# Fitting a helical minibinder to glucose-1-phosphate thymidylyltransferase

The site on this bacterial glucose-1-phosphate thymidylyltransferase posed a problem of mixed chemistry. Prolines, aliphatic side chains and aromatic rings lay among charged residues and loop backbone, so a binder had to cover nonpolar surface without stranding polar groups. All structures and binding outcomes described here came from computational prediction, not measurement.

Target sequence: MKGIILAGGSGTRLYPITKSISKQLVPVYDKPMIYYPLTTLIYSGINEIAIISTPKDLPAFEELLGNGQKYGCKFTYLVQEVPNGLAQAFVIAEDFIGQDKVCLVLGDNIFQMKINNLRDCQNVEGSIVFGYHVNDPQRYGVVEFDNDKNVISIEEKPKNPKSNYAIPGLYFYDNSILEVAKNLKPSKRGEYEITDVNKHYLENKRLKVKLLGRGTVWLDTGTFDSLMQANNYVEVIEKRQGRKIGCIEEASYRMGLIDKSQLHDLAKELLNSGYGKYLLSI

Starting binder: GVRAQLREFRRRLRRRSTREELARLMLRFLRRLHREYGSADLSGAIQAETADVAAQMQRAYLRAWQAF

Predicted starting complex, target first:
């Protein structure tokens, strides 16, 4: 399975600062934002990852992350010239995906969830997405269930949501996604919508929706308020538990992509920080 | 005002700082801008100066993640 991080978009909700900076390189507590979706992919069992961003922002991601070898990964950098919808990620990444299954994660989404919920998605046939209970479902794609927990409908940003179950920015597909994305028609707003992809799988009875329980955290950073909430969450958990969230070096070690000697070599480069000392302690 | 705050943030960027200190500085800057501006109705000159300070902060922060 290959992974894609979509780290594109104008970041207009954080304007004016996003004129001069890349949103997914803004810190969440102590780490660049992109570290959190990278960790999600690594815990999903994915070590071949494409990072898709704008021409303006992509060089900074490449400078920060390199080719991925130090993490036991392979990073590929792909350009999205125009922010024309999330589903275009699969068109851009077609050669990268090849014949593999693929996971797409949004570069501004933070997940803290059981690893088995991620690893079980490696066996996707069609599409697997998640349902997460929120108070403001109208901001997102919304999934409706019948009394037997069967999926009835999916609606993008509905004015009158049929449930409180939002679909987070984490999507698993088999290789059929390449054909689905190529044949997708633009929405009324002129974008190639991920919700329309998921509707296609629903209509063909190839969509699975995994419900996330109360112990799972999904945070987006699309607004100043949500960014500050994500910062507070990470700080509280890390200080309380003494364990880092979004630590890609730790994820690589725990998933067997690097050994303890390689982990300690990474830590030596960071010994002037609490981060490096943390890596030595695990 | 805003320009005085921008000068203060520039002064703090000239200090040697840990990656954690730079992350806190950048988040403090973002929080201050959010509280002070409240909207997108900033003058072009203030927007340009703000963007320049933000770019300097991001470069300093990312260098702290790359430099040993």
């Amino acid at each position: 399975m290959k992974g894609i991080i979509l780290a594109g978009g104008s970041g207009t909700r954080l304007y004016p600062i996003t004129k001069s900076i890349s949103k997914q390189l803004v810190p969440v507590y102590d780490k660049p934002m992109i570290y959190y979706p990278l960790t999600t992919l690594i815990y999903s069992g994915i070590n071949e990852i494409a990072i898709i961003s704008t021409p303006k922002d992509l060089p900074a991601f490449e400078e920060l992350l390199g080719n991925g070898q130090k993490y036991g990964c392979k990073f590929t950098y792909l350009v999205q010239e125009v922010p024309n919808g999330l589903a275009q990620a699969f068109v851009i990444a077609e050669d990268f995906i090849g014949q593999d299954k693929v996971c797409l994660v949004l570069g501004d989404n933070i997940f803290q969830m059981k690893i088995n919920n991620l690893r079980d998605c490696q066996n996707v046939e069609g599409s697997i997405v998640f349902g997460y209970h929120v108070n403001d479902p109208q901001r997102y794609g919304v999934v409706e269930f019948d009394n037997d927990k069967n999926v009835i409908s999916i609606e993008e940003k509905p004015k009158n949501p049929k449930s409180n179950y939002a679909i987070p920015g984490l999507y698993f597909y088999d290789n059929s996604i390449l054909e689905v994305a190529k044949n997708l028609k633009p929405s009324k707003r002129g974008e190639y919508e991920i919700t329309d992809v998921n509707k296609h799988y629903l209509e063909n009875k190839r969509l699975k929706v995994k419900l996330l329980g109360r112990g799972t955290v999904w945070l987006d950073t699309g607004t100043f308020d949500s960014l500050m909430q994500a910062n507070n969450y990470v700080e509280v958990i890390e200080k309380r538990q003494g364990r880092k969230i979004g630590c890609i070096e730790e994820a690589s070690y725990r998933m067997g992509l690097i050994d303890k000697s390689q982990l300690h070599d990474l830590a030596k480069e960071l010994l002037n920080s609490g981060y490096g000392k943390y890596l030595l302690s695990i | 005002g805003v320009r005085a705050q921008l000068r203060e943030f520039r002064r703090r960027l000239r200090r040697r700082s840990t990656r954690e200190e730079l992350a806190r500085l950048m988040l403090r800057f973002l929080r201050r801008l959010h509280r002070e501006y409240g909207s997108a109705d900033l003058s072009g000159a203030i927007q340009a100066e703000t963007a320049d300070v933000a770019a300097q902060m991001q470069r300093a922060y990312l260098r702290a993640w790359q430099a040993f």

The 68-residue binder met the site with its second and third helices. Each mutant was made from, and compared with, the baseline, meaning the best design so far. Edits always refer to binder residues.

## 1. Q66→Y

Q66, in helix 3, lay against target E63 and hydrogen-bonded to its backbone. Applied to this binder, Q66→Y was predicted to be roughly neutral, and the baseline stood. Tyrosine lost that bond but packed on target L64, while binder R24 gained a salt bridge to target E235. Gains and losses apparently cancelled.

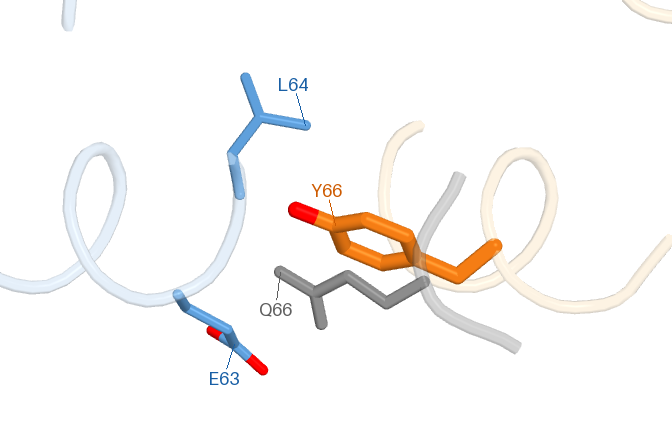
Q66→Y near target E63 and L64, with the old side chain gray, the new one orange and target residues blue. Throughout, dashed lines are the polar contacts of just the one model drawn; the text follows the consensus of the predictions, so the two can differ.

## 2. M26→F

M26, in helix 2, rested on target P27. The edit strengthened the modelled interaction and entered the baseline. Phenylalanine kept that contact and also reached target I21 and V26, suggesting that its broad ring covered this nonpolar patch more completely.

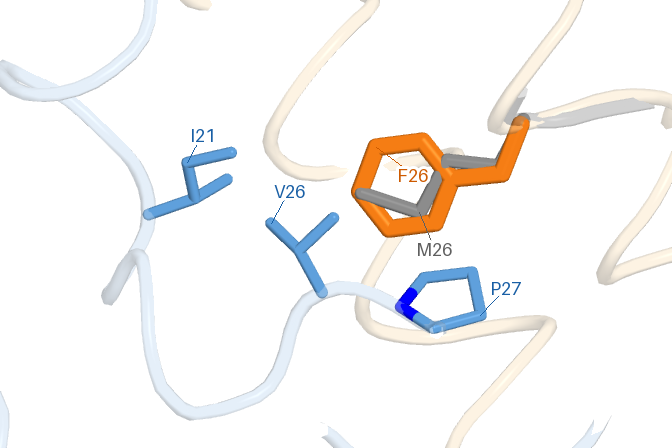
M26→F with target I21, V26 and P27.

## 3. F26→R

F26 now spanned target I21, V26 and P27. Predicted affinity fell sharply with arginine, and the edit was discarded. No reliable binding pose emerged, probably because a charged group was costly to bury among hydrocarbon side chains.

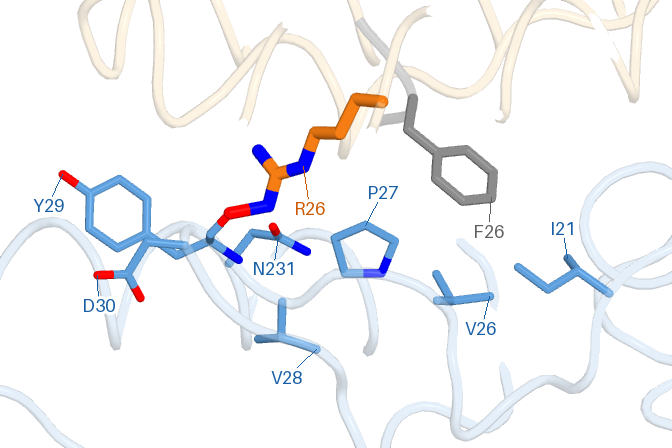
F26→R with target I21, V26, P27 and nearby residues.

## 4. L33→M and Q66→L

L33, in helix 2, contacted target I17, and Q66 in this baseline touched target L64. Following these edits, the binder was predicted to bind more strongly, and both were kept. M33 only grazed target I17, whereas L66 packed against target E63 and L64. Nonpolar packing at position 66 may have helped, but neither edit was tested alone.

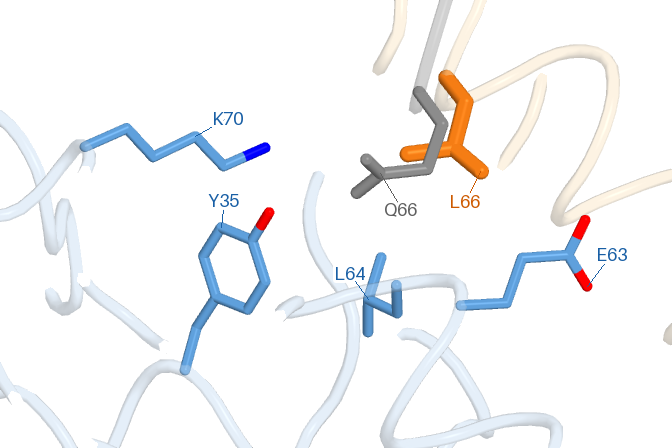
Q66→L with target Y35, E63, L64 and K70.

## 5. R19→N, F26→I and H34→K

Along helix 2, R19 touched target L270 and S273, F26 touched target P27, and H34 touched target F224. Together, the edits were predicted to be severely detrimental and were rejected. The mutant had no dependable pose. Losing the ring at 26 or placing a charge beside target F224 could have contributed, but the effects were inseparable.

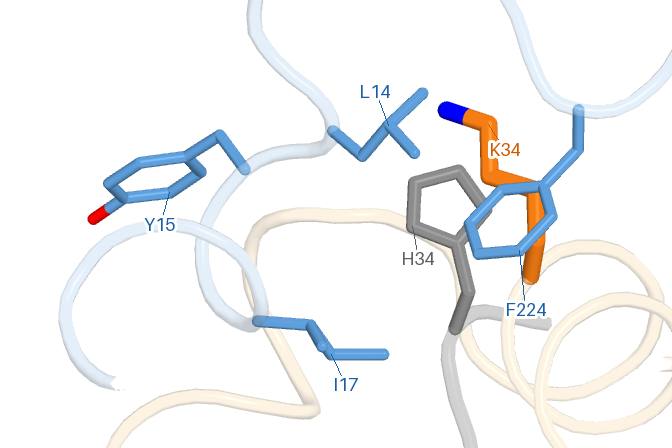
H34→K laid onto the earlier design's pose, with target L14, Y15, I17 and F224.

## 6. F26→M, L62→Y and L66→Y

F26 sat on target P27; in helix 3, L62 met target L25, and L66 met target E63 and L64. This combination greatly weakened the computed interaction, so the baseline held. The complex could not be modelled with confidence. Since M26 and Y66 had each been accommodated earlier, the bulky Y62 was a suspect, though an unproven one.

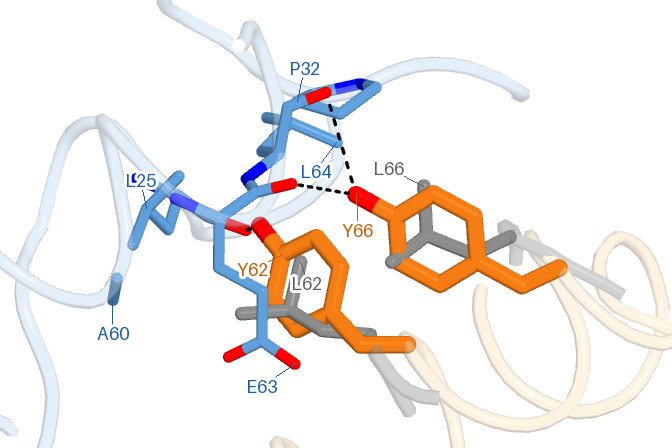
L62→Y and L66→Y with target L25, P32, A60, E63 and L64.

## 7. A51→I

A51, in helix 3, used its backbone to hydrogen-bond to target S20. Isoleucine left predicted affinity essentially as it was and was not adopted. The bond survived and I51 added packing on target P16 and K19, but binder R31 lost touch with target M228. There seemed to be room for a larger side chain, with little net reward.

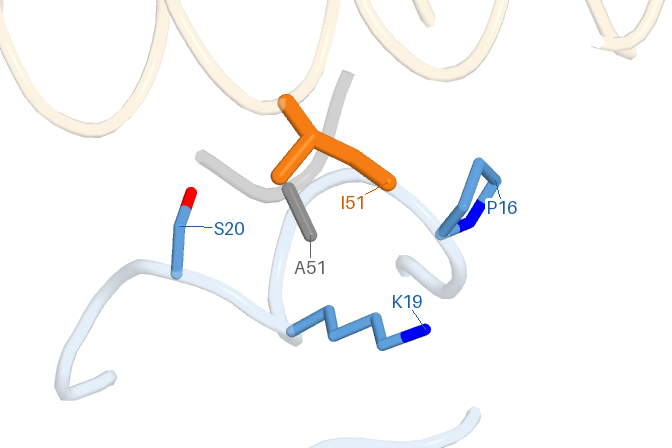
A51→I with target P16, K19 and S20.

## 8. E20→L

E20, in helix 2, had no persistent target contact in this baseline. Following the edit, the binder was expected to bind far more weakly, and glutamate stayed. No credible pose remained, a result the baseline contacts did not explain. E20 had bonded to the backbone of target G274 in the starting design, so an intermittent polar role was possible.

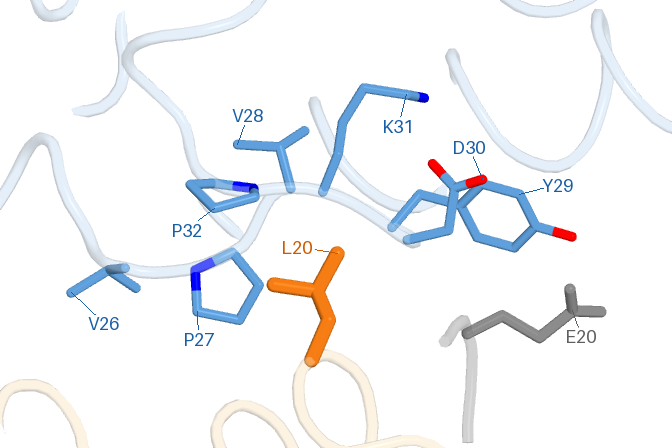
E20→L laid onto the earlier design's pose, with target residues V26 through P32.

## 9. H34→N and Y61→R

H34 leaned on target F224, and Y61, in helix 3, on target P27. The pair was predicted to be highly detrimental and was dropped. The mutant found no well-defined pose. Both edits replaced a ring with a strongly polar group against nonpolar surface, so either could have been responsible.

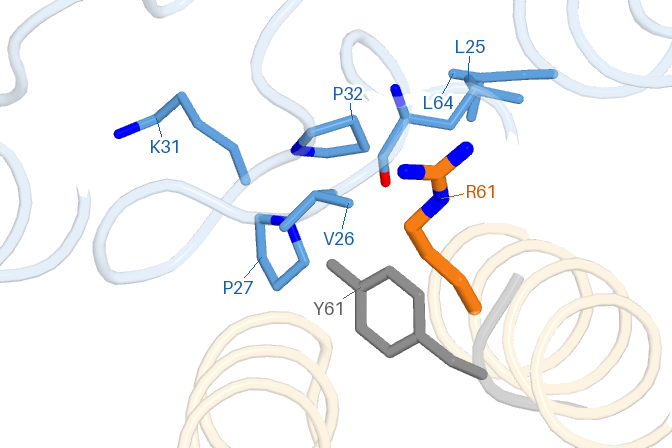
Y61→R laid onto the earlier design's pose, with target L25, V26, P27, K31, P32 and L64.

## 10. F26→V, W65→N and L66→I

F26 contacted target P27, and L66 contacted target E63 and L64. W65, in helix 3, covered target D30, K31, P32, Y35 and Y275, and hydrogen-bonded to that Y35. These edits weakened the modelled interaction drastically, and none was retained. The pose became uncertain, plausibly because shrinking two large side chains removed too much packing at once.

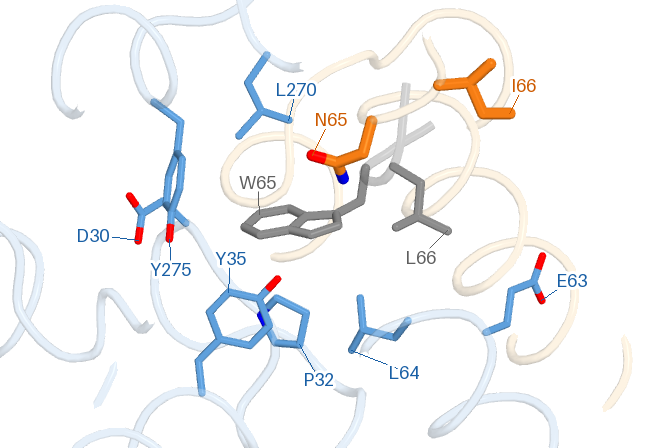
W65→N and L66→I laid onto the earlier design's pose, with target D30, P32, Y35, E63, L64 and neighbours.

## 11. Y61→F

Y61 packed on target P27. Removing its hydroxyl improved predicted affinity, and F61 joined the baseline. The ring now touched target K31 and P32 as well, and binder L62 regained target L64. Without a hydroxyl to satisfy, the ring probably settled more easily against the two prolines.

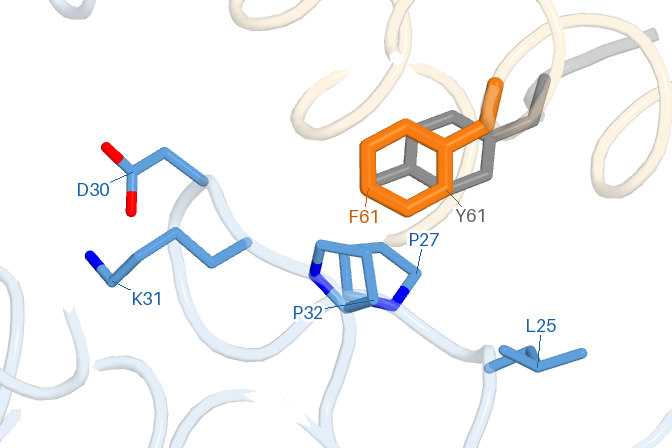
Y61→F with target L25, P27, D30, K31 and P32.

## 12. R19→P and L66→R

R19 lay against target L270 and S273, and L66 against target E63 and L64. With both edits, the binder was predicted to bind more strongly, and this mutant became the baseline. P19 touched only target S273, while R66 packed on target L64 near the like charge of target K70. These contacts did not explain the gain, although proline can stabilize the start of a helix.

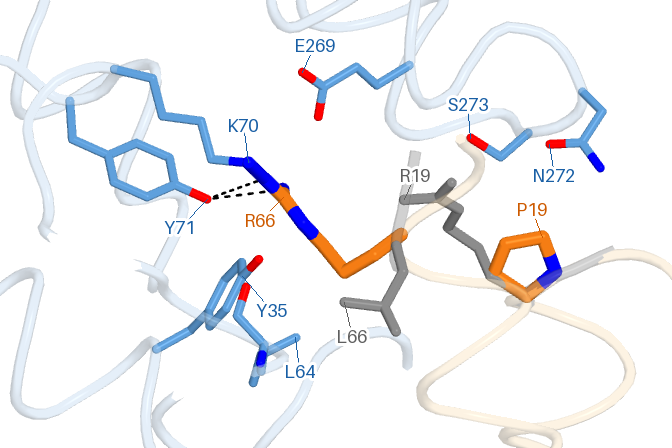
R19→P and L66→R with target L64, K70, S273 and surrounding residues.

## 13. A23→F

A23, in helix 2, fitted against target P27 and D30. Phenylalanine here was predicted to be strongly detrimental, and alanine remained. The ring added contact with target K31, but binder F26 and L30 both lost target V26, and binder L27 lost target P27. The extra bulk probably levered helix 2 off its nonpolar patch.

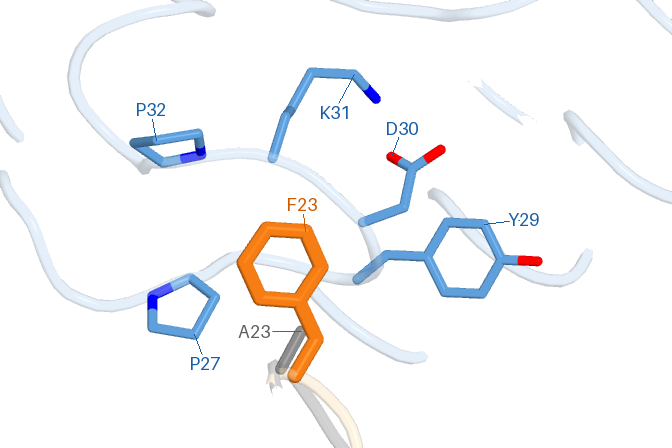
A23→F with target P27, Y29, D30, K31 and P32.

## 14. W65→H and A67→S

W65 spread over target D30, K31, P32, Y35, L64 and Y275, while A67, in the terminal loop, brushed target E269. The edits left the computed interaction about the same and were not carried forward. H65 packed on target K31 and P32 and bonded to the backbone of target D30; S67 touched target K70 and E269. These new contacts may have offset the smaller ring.

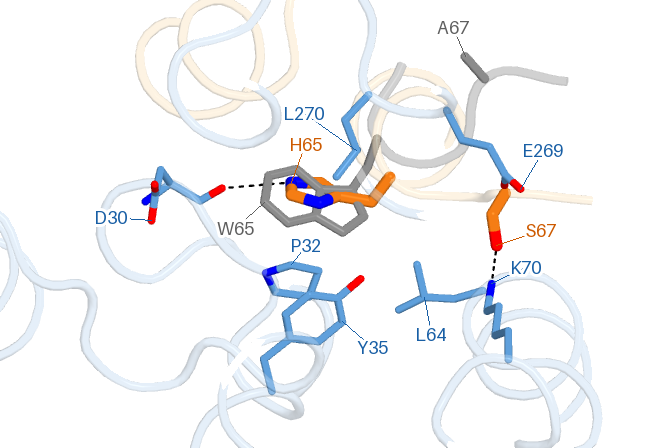
W65→H and A67→S with target D30, P32, Y35, K70, E269 and neighbours.

## 15. A51→S and Q58→L

A51 made its backbone bond to target S20. Q58, in helix 3, packed on target I21 and bonded to the backbone of target S22. Predicted affinity hardly moved, and the baseline was unchanged. S51 formed additional hydrogen bonding to target S20, while L58 traded its polar bond for packing on target L25. Binder F26 lost target I21, so the exchanges may simply have balanced.

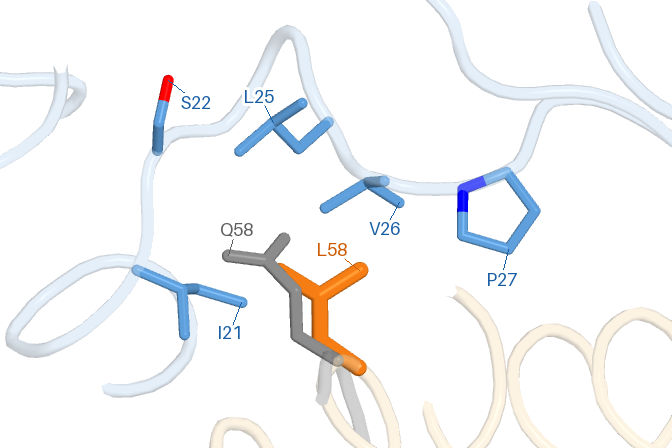
Q58→L with target I21, S22, L25, V26 and P27.

## 16. L62→F

L62 lay against target L25 and L64. Following this edit, the binder was predicted to bind more weakly, so leucine was retained. F62 reached the same two residues, while binder L30 lost target V26. The rigid ring apparently gained nothing and disturbed the fit elsewhere.

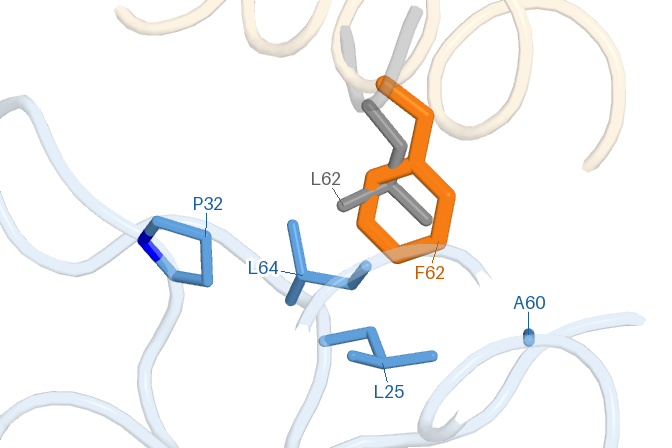
L62→F with target L25, P32, A60 and L64.

## 17. R15→Q, W65→M and A67→G

R15, in a loop, had no lasting target contact, W65 held its broad patch around target P32 and Y35, and A67 skimmed target E269. The three edits were predicted to be beneficial and were adopted. Q15 still made no steady contact, and G67 lightly touched target E269 and L270. M65 packed on target K31, P32 and Y35, and binder Q58 gained target L25. Flexible methionine may have let helix 3 sit better, but no edit was isolated.

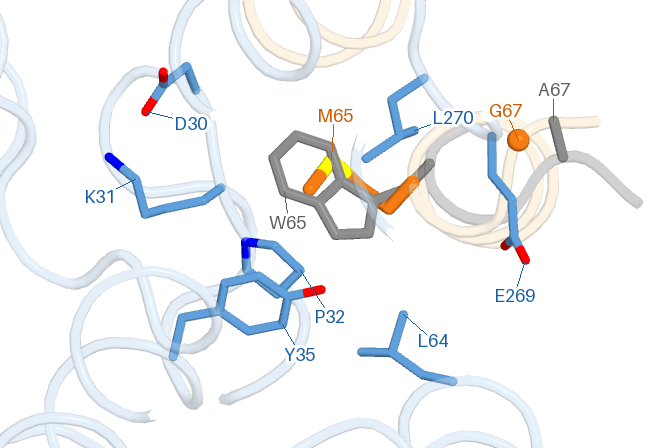
W65→M and A67→G with target K31, P32, Y35, E269, L270 and neighbours.

## What the target wants

Mutant 17 was the best design, with a confidently modelled interface and predicted binding far better than at the start. It carried R15→Q, R19→P, M26→F, L33→M, Y61→F, W65→M, Q66→R and A67→G.

Final binder: GVRAQLREFRRRLRQRSTPEELARLFLRFLRRMHREYGSADLSGAIQAETADVAAQMQRAFLRAMRGF

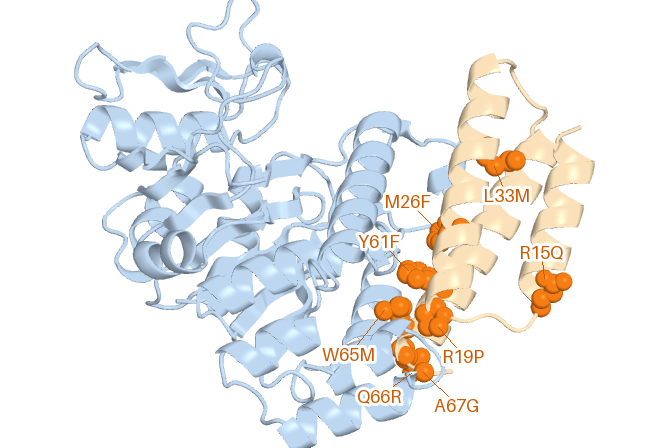
The final complex, with the target pale blue, the binder pale orange and side chains that differ from the start as orange spheres.

The predictions favored a nonpolar core around the target loop from I21 to P32. Phenylalanines at binder positions 26 and 61, each supported by a single-edit mutant, shared target P27. They were flanked by a small alanine at 23 and leucines at 27, 30 and 62. Position 65 covered target K31, P32 and Y35 but did not require tryptophan.

Polar groups suited the rim. In the final model, binder E20 bonded to the backbone of target G274 and Y275, Q58 bonded to the backbone of target S22, and R66 formed a salt bridge with target E63. Positions 51 and 66 accepted varied side chains. Binder H34 stayed on target F224, although its replacements were tested only in combinations.

The predictions argued against burying charge at 26, putting leucine in place of E20, or forcing a phenyl ring into 23 or 62. Added bulk was favored only where it left the neighbouring packing intact.